The starting design is a nanobody that sits against a largely helical patch of ClpS, the ATP-dependent Clp protease adaptor of a Saprospiraceae bacterium. All structures and outcomes here come from computer prediction, and none has been tested experimentally.

Target: MSLEKTSTWESLESDVLIEENHGEVSEIIVYNDDVNTFDWVIECFMNVCNHSFEQAEQLSYLVHFKGRASVKVGVFSILRPMKDSLCEKGINAVIETVKA

Starting nanobody: QVQLQESGGGTVQPGGSLKLSCSAAPELTSRDAAMGWFRQAPGQEREFVAGIYLYSGSTYYADSVKGRFTISRDNAMNAVYLQMNSVKAEDTAVYYCAAADRPVLLRSPELYDYWGQGTQVTVSS

Predicted complex (target, then binder):
């Protein structure tokens, strides 16, 4: 009888994430911190996100200067392991959904 | 206030070699400190030659000097060198050392805080 109410929010969130892989764009946002050196952040962007030295340098500078930057855009399933690896390396990274 | 002192400039024949030096006093203290070499020929804008993040040792070069010039640092992390090999007439310029005791983009002269007086390099046939 009351079984319909149990599938609303958790099931919907799960289904939406799976379905939106075919149309939704996400991004990794990195926030500045005072713990990591500039060079370490550059190295992380190169090794985890596959950026060139020039791109990683510019992104690290944006993070430092502007307090945050979008460092990678893509589908959630591709970005999640990158975000987790950045976090394991001490980088303050989160994933956000981007308006197309 | 950091003072930069360049040395090693002079006249060299095409295809020859020259080594420039630059020291910082007092020493740079940031783990993010950077130093670089720029050059300026008469009537030209100052252009990037080579740069280094002092503590990591990561280096970057202008395309026009890749494979011919090498930037390096001393063990005390307060001096840099520019080894210039296979020099060309186009390398004739005043060479400036630059430094920042903070994060910079190595190729952007406007981001560096300290500048040397320059040392002339002349490549003459």
């Amino acid at each position: 009888m009351s079984l319909e109410k149990t599938s609303t929010w958790e099931s919907l969130e799960s289904d939406v994430l799976i379905e939106e892989n075919h149309g939704e764009v996400s991004e990794i946002i990195v926030y500045n911190d005072d713990v990591n050196t500039f060079d370490w952040v550059i190295e992380c962007f190169m090794n985890v996100c596959n950026h060139s030295f020039e791109q990683a340098e510019q992104l690290s500078y944006l993070v430092h200067f502007k307090g945050r930057a979008s460092v990678k855009v893509g589908v959630f399933s591709i970005l999640r392991p990158m975000k987790d690896s950045l976090c394991e390396k001490g980088i303050n990274a989160v994933i956000e959904t981007v308006k197309a | 206030q950091v003072q930069l002192q360049e040395s090693g400039g002079g006249t060299v024949q095409p295809g020859g070699s020259l080594k420039l030096s630059c020291s910082a006093a007092p020493e740079l203290t940031s783990r993010d400190a950077a130093m670089g070499w720029f050059r300026q020929a008469p009537g030209q804008e100052r252009e990037f030659v080579a740069g280094i993040y002092l503590y990591s040792g990561s280096t970057y070069y202008a395309d026009s000097v890749k494979g011919r010039f090498t930037i390096s640092r001393d063990n005390a992390m307060n001096a840099v060198y520019l080894q210039m090999n296979s020099v060309k007439a186009e390398d004739t310029a005043v060479y400036y050392c630059a430094a920042a005791d903070r994060p910079v983009l190595l190729r952007s002269p406007e981001l560096y805080d300290y500048w040397g007086q320059g040392t002339q390099v002349t490549v003459s046939s």

Numbering runs sequentially along each chain, with no antibody scheme. In CDR1, R31 and D32 meet target T37 and F38. In CDR2, Y53, S56 and Y60 cover a stretch that mixes hydrophobic target residues (F38, I42, F53) with acidic ones (D39, E54, E57). CDR3 reaches target F38, E54, E57, Q58, Y61 and H64. Each candidate adds one nanobody mutation to the template, the best design so far, and is compared with it.

What does L105→F in CDR3 do? It ranks far worse. The leucine lies against target E57, Q58 and Y61, whereas the phenylalanine candidate cannot be placed reliably on the target. The ring may be too bulky for this spot.

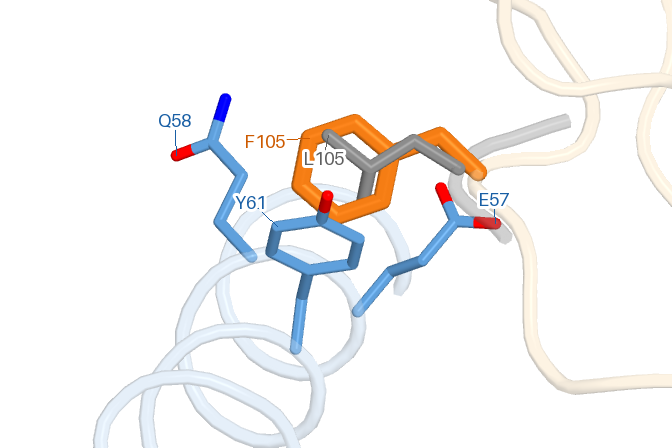
L105→F beside target E57, Q58 and Y61, with the old side chain gray, the new one orange and target residues blue. Here and below, any dashes link polar atoms that lie close in one sampled model; a bond that most other predictions lack is treated as absent in the text.

How does R107→I fare in the same loop? Predicted affinity falls sharply. The arginine forms a salt bridge with target E54, which isoleucine cannot do, and the docking becomes uncertain. A positive charge probably suits this acidic stretch.

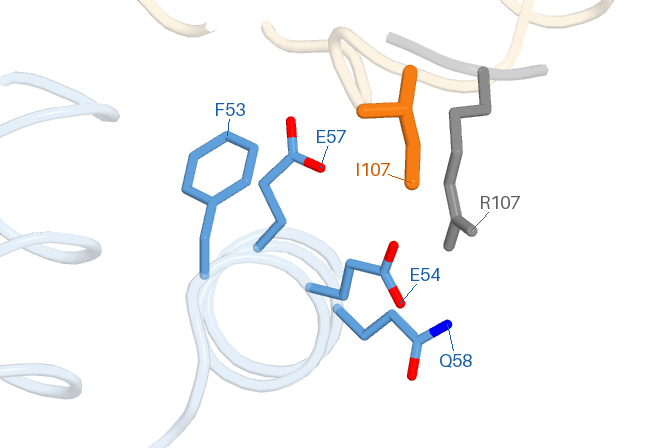
R107→I with target F53, E54, E57 and Q58.

What comes of Y53→R in CDR2? The candidate is predicted to bind more tightly and becomes the template. Tyrosine touches target F38, D39, I42, F53 and E57, hydrogen bonding to E57. Arginine gives up I42 and F53 but still rests against F38 and D39, and it forms salt bridges with both D39 and E57. Pairing with two acids appears to outweigh the lost hydrophobic contact.

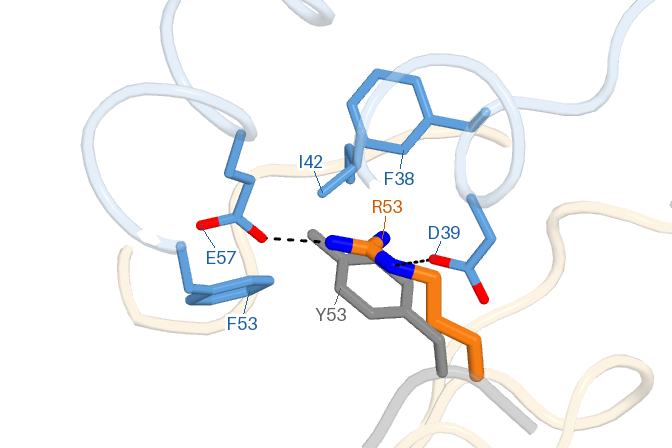
Y53→R among target F38, D39, I42, F53 and E57.

What about R102→N in CDR3? The calculation strongly disfavors it. The arginine only grazes target F65, yet with asparagine the model finds no convincing placement. So slight a contact does not explain the result.

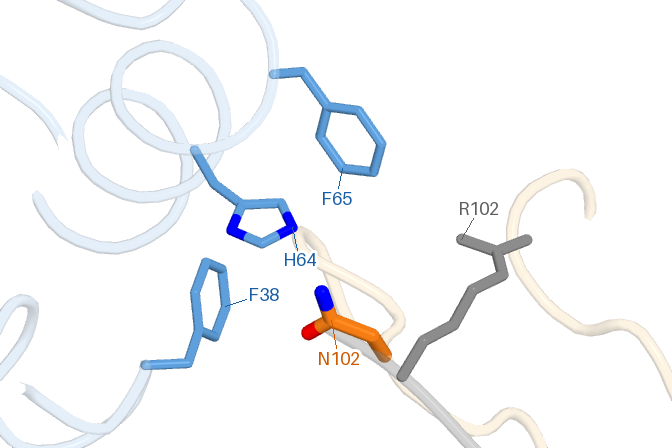
R102→N laid onto the template's pose, near target F38, H64 and F65.

Where does L106→Q in CDR3 rank? Far worse than the template. Both residues hydrogen bond to target E57 through their backbone, so the contacts offer no explanation. Perhaps the loop needs a hydrophobic side chain here to hold its shape.

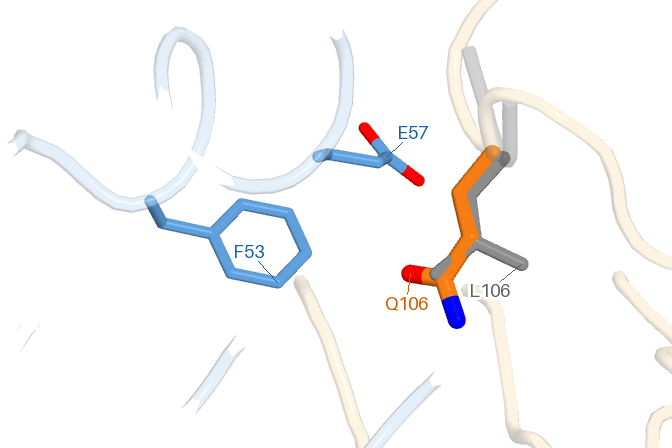
L106→Q with target F53 and E57.

How does R31→L in CDR1 turn out? It is predicted to bind much more weakly. In this template the arginine hydrogen bonds to the backbone of target D34 and V35 and leans on T37. Leucine, whose side chain has no hydrogen-bond donor, keeps no lasting contact with the target.

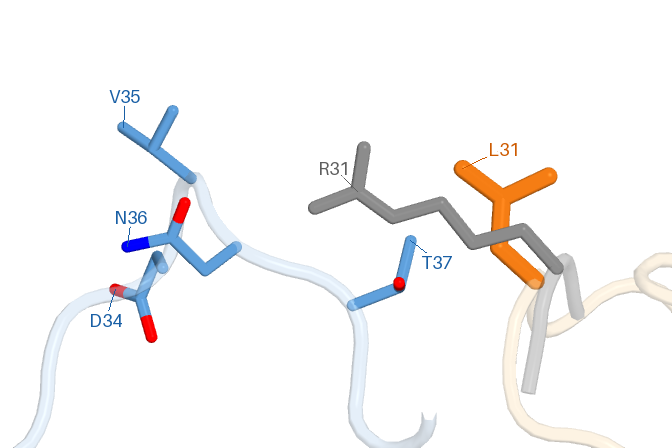
R31→L beside target D34, V35, N36 and T37.

What happens with L105→V? Predicted affinity rises, and the mutation is carried forward. Valine touches the same target E57, Q58 and Y61 as leucine. Elsewhere, R31 gains a hydrogen bond to the backbone of target N36 and R107 gains a salt bridge with target E57, while R53 loses some close contact with target D39. The shorter side chain may let the nanobody settle more snugly.

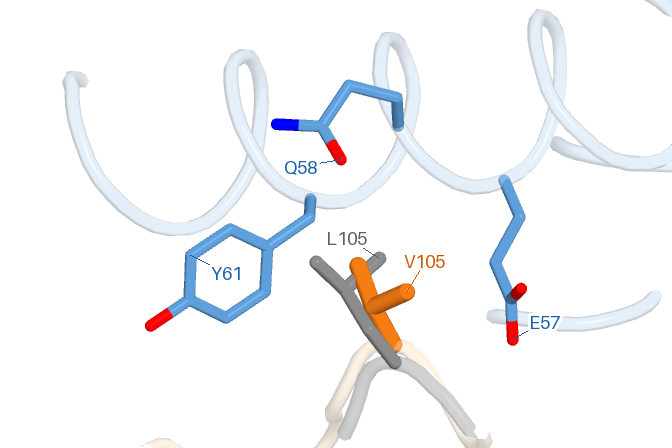
L105→V against target E57, Q58 and Y61.

What is the effect of L106→Y? It ranks about level, so the template keeps leucine. Tyrosine preserves the backbone hydrogen bond to target E57 and adds contact with target F53, while the nanobody's S56 fits less closely against target D39. These changes may offset each other.

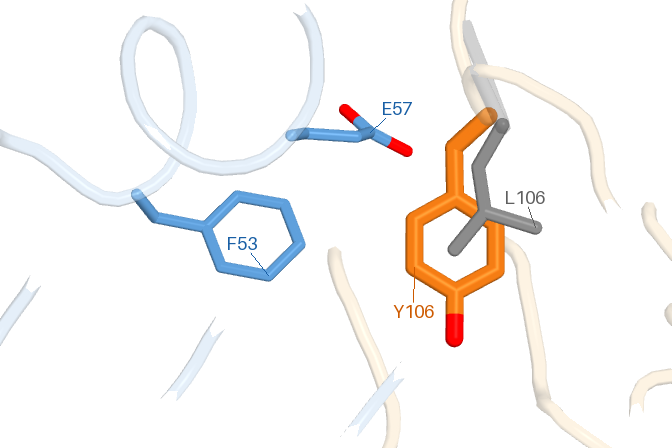
L106→Y with target F53 and E57.

How does the calculation treat S56→Y in CDR2? It is computed to be unfavorable. Serine touches target D39 and hydrogen bonds to it, while tyrosine keeps only the touch. Either the missing bond or the added bulk could be responsible.

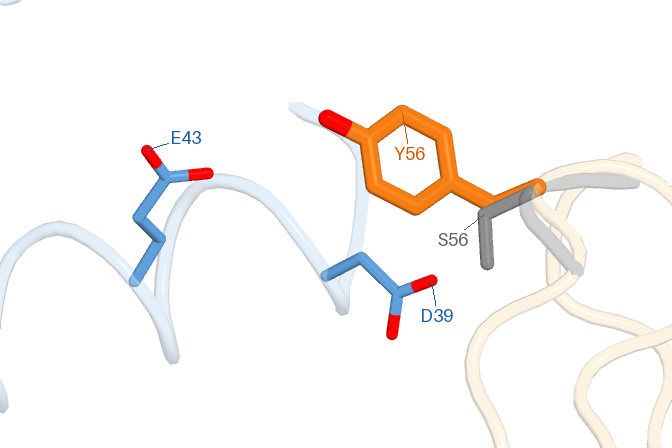
S56→Y near target D39 and E43.

What does R31→T bring? A steep fall in predicted affinity. Arginine now hydrogen bonds to the backbone of target D34, V35 and N36 and rests on T37, whereas threonine holds no stable contact. Since leucine also fares badly, the position seems to need both reach and hydrogen-bond donors.

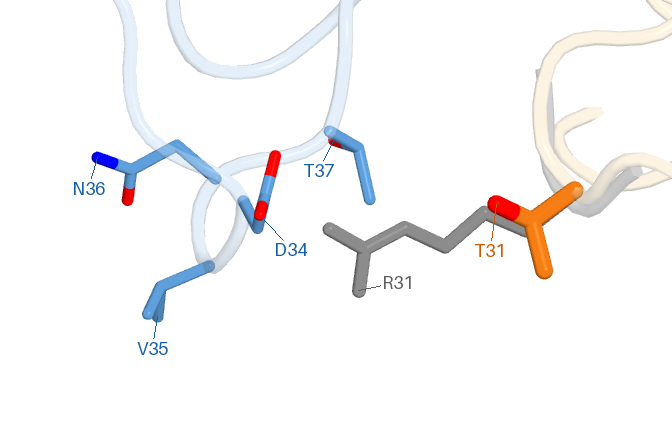
R31→T beside target D34, V35, N36 and T37.

What follows from V105→R? The candidate ranks far worse. Valine's fit against target E57, Q58 and Y61 gives way to an uncertain docking, even though E57 offers an opposite charge. With phenylalanine also disfavored and valine ahead of leucine, limited room is the likely reason.

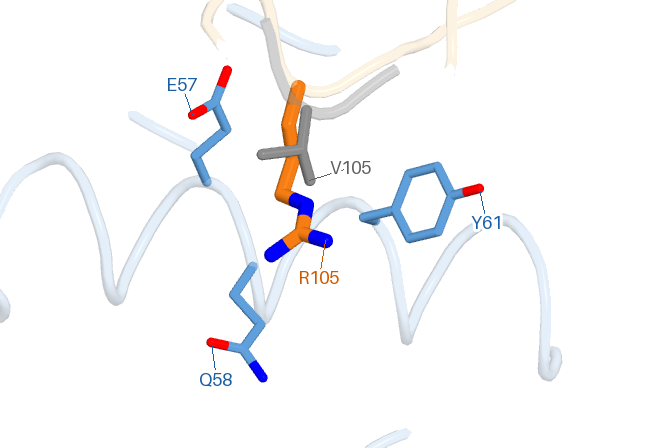
V105→R with target E57, Q58 and Y61.

How does S56→A compare? Predicted affinity is essentially unchanged, and serine stays. Alanine still touches target D39 without hydrogen bonding to it. That bond therefore looks dispensable, which points to bulk as tyrosine's problem at this position.

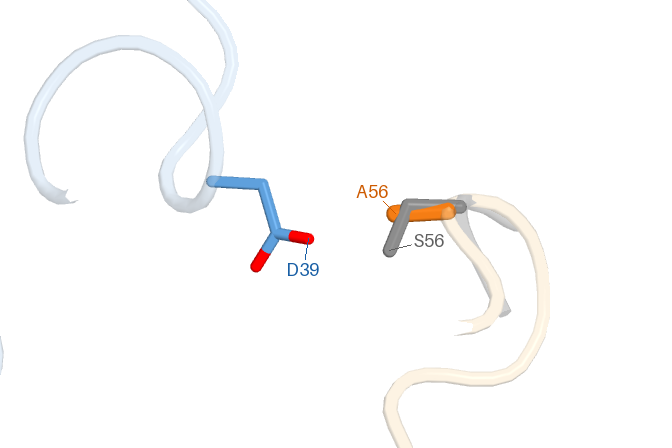
S56→A next to target D39.

What about P103→S in CDR3? It is computed to be highly unfavorable. Proline nestles against target F38 and H64, while serine reaches only F38. Losing the ring removes nonpolar surface and may also loosen the loop.

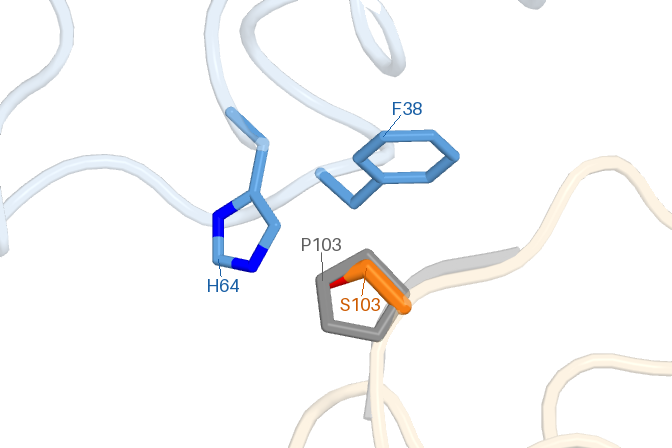
P103→S with target F38 and H64.

What does R53→Y do on the present template? The candidate is predicted to bind far more weakly. Tyrosine touches target F38, D39, I42 and F53, but a hydrogen bond to E57 replaces the salt bridges with D39 and E57. R31 also loses its bond to target N36, and V105 its contact with target Q58. Again, charge pairing seems to matter more than broad contact.

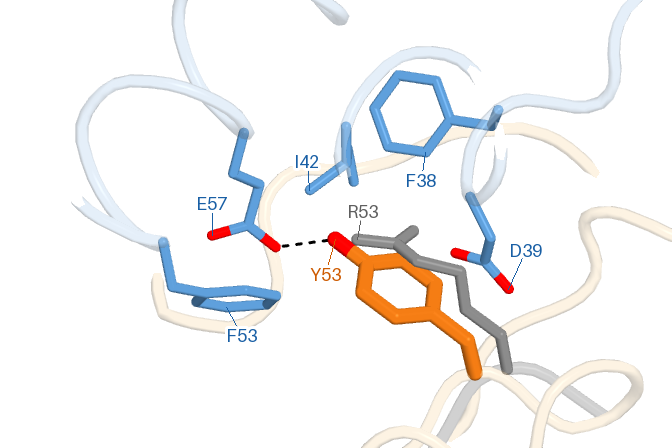
R53→Y among target F38, D39, I42, F53 and E57.

How does R53→N fare? It is strongly disfavored by the calculation, and the model no longer settles on a binding arrangement. Short and neutral, asparagine cannot reproduce arginine's salt bridges with target D39 and E57, which probably anchor CDR2.

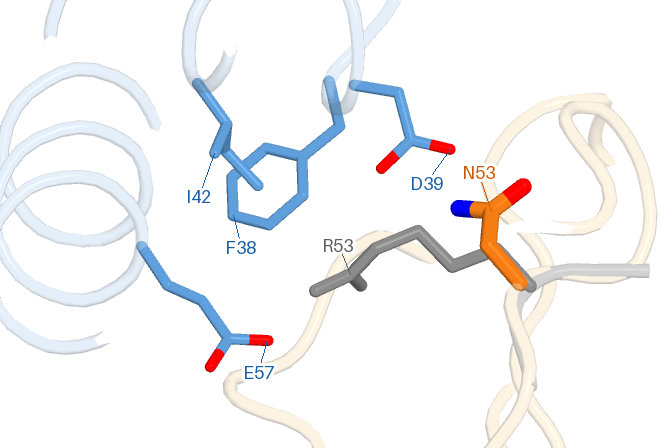
R53→N laid onto the template's pose, near target F38, D39, I42 and E57.

What comes of V104→P in CDR3? Predicted affinity drops a long way. Valine brushes target F38, E57 and Y61, and proline brushes only the first two. Such faint contacts hardly account for the drop, though proline's constrained backbone might distort the loop.

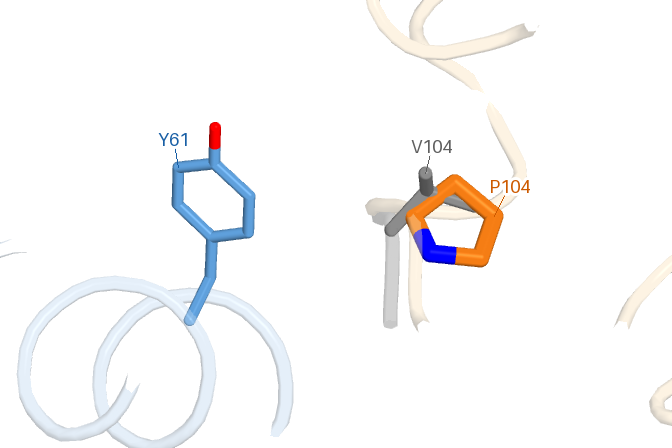
V104→P near target Y61.

Where does L106→K rank? Much worse than the template. Leucine's backbone hydrogen bonds to target E57, but the lysine candidate has no dependable placement. As leucine and tyrosine are tolerated while glutamine and lysine are not, hydrophobic character appears to count here, despite the nearby acid.

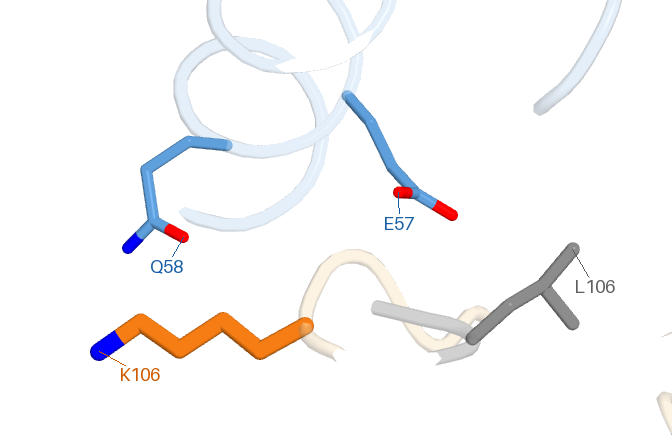
L106→K laid onto the template's pose, near target E57 and Q58.

What happens with S58→V in CDR2? The calculation favors it, and it becomes the template. Serine hydrogen bonds to target D39, whereas valine sits against both D39 and target F53. The nanobody's R53 also regains close contact with D39. Covering the aromatic ring plausibly gives more than the hydroxyl did, since D39 still has other polar partners.

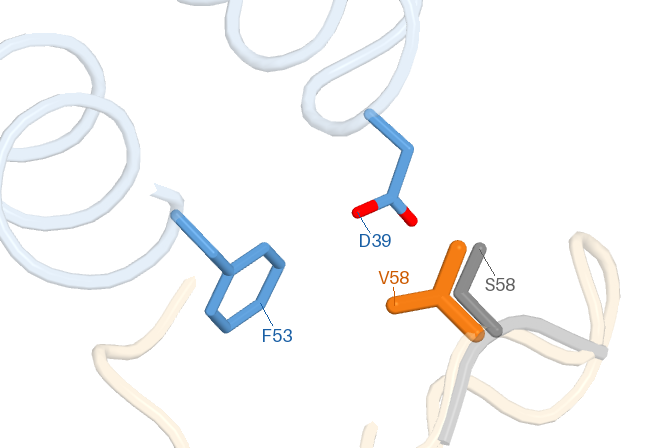
S58→V with target D39 and F53.

The best design overall carries Y53→R + S58→V + L105→V. It ranks far better than the starting nanobody, and its interface is predicted with confidence.

Final nanobody: QVQLQESGGGTVQPGGSLKLSCSAAPELTSRDAAMGWFRQAPGQEREFVAGIRLYSGVTYYADSVKGRFTISRDNAMNAVYLQMNSVKAEDTAVYYCAAADRPVVLRSPELYDYWGQGTQVTVSS

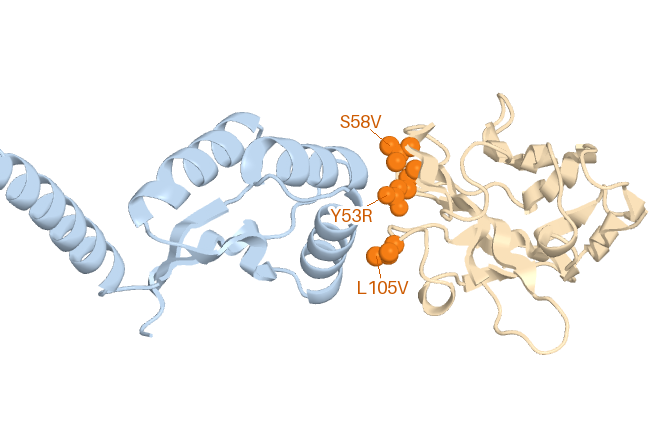
The whole final complex, with the target pale blue, the nanobody pale orange and side chains that differ from the start as orange spheres.

Against this target, the predictions favor arginine at particular sites. At nanobody position 53 it bridges target D39 and E57, and at 31 it reaches the backbone of target D34, V35 and N36. Keep R107 and R102 too: replacing either is costly in the calculation, although neither is among the final model's main contacts.

Around these charges, the predictions favor compact nonpolar side chains: valine at 58 against target D39 and F53, proline at 103 against target F38 and H64, and valine at 105 against target E57, Q58 and Y61. Position 56 does best when small, and 106, whose backbone bonds to target E57, accepts leucine or tyrosine. The nanobody's D32, Y60 and L111 complete the interface at target F38, F53 and E54, and Y61 respectively, but no candidate varies them.

The predictions argue against bulk at 56 or 105, proline at 104, glutamine or lysine at 106, and giving up the proline at 103 or the arginines at 31 and 53. An acidic surface does not welcome positive charge everywhere, as arginine at 105 and lysine at 106 both rank far worse.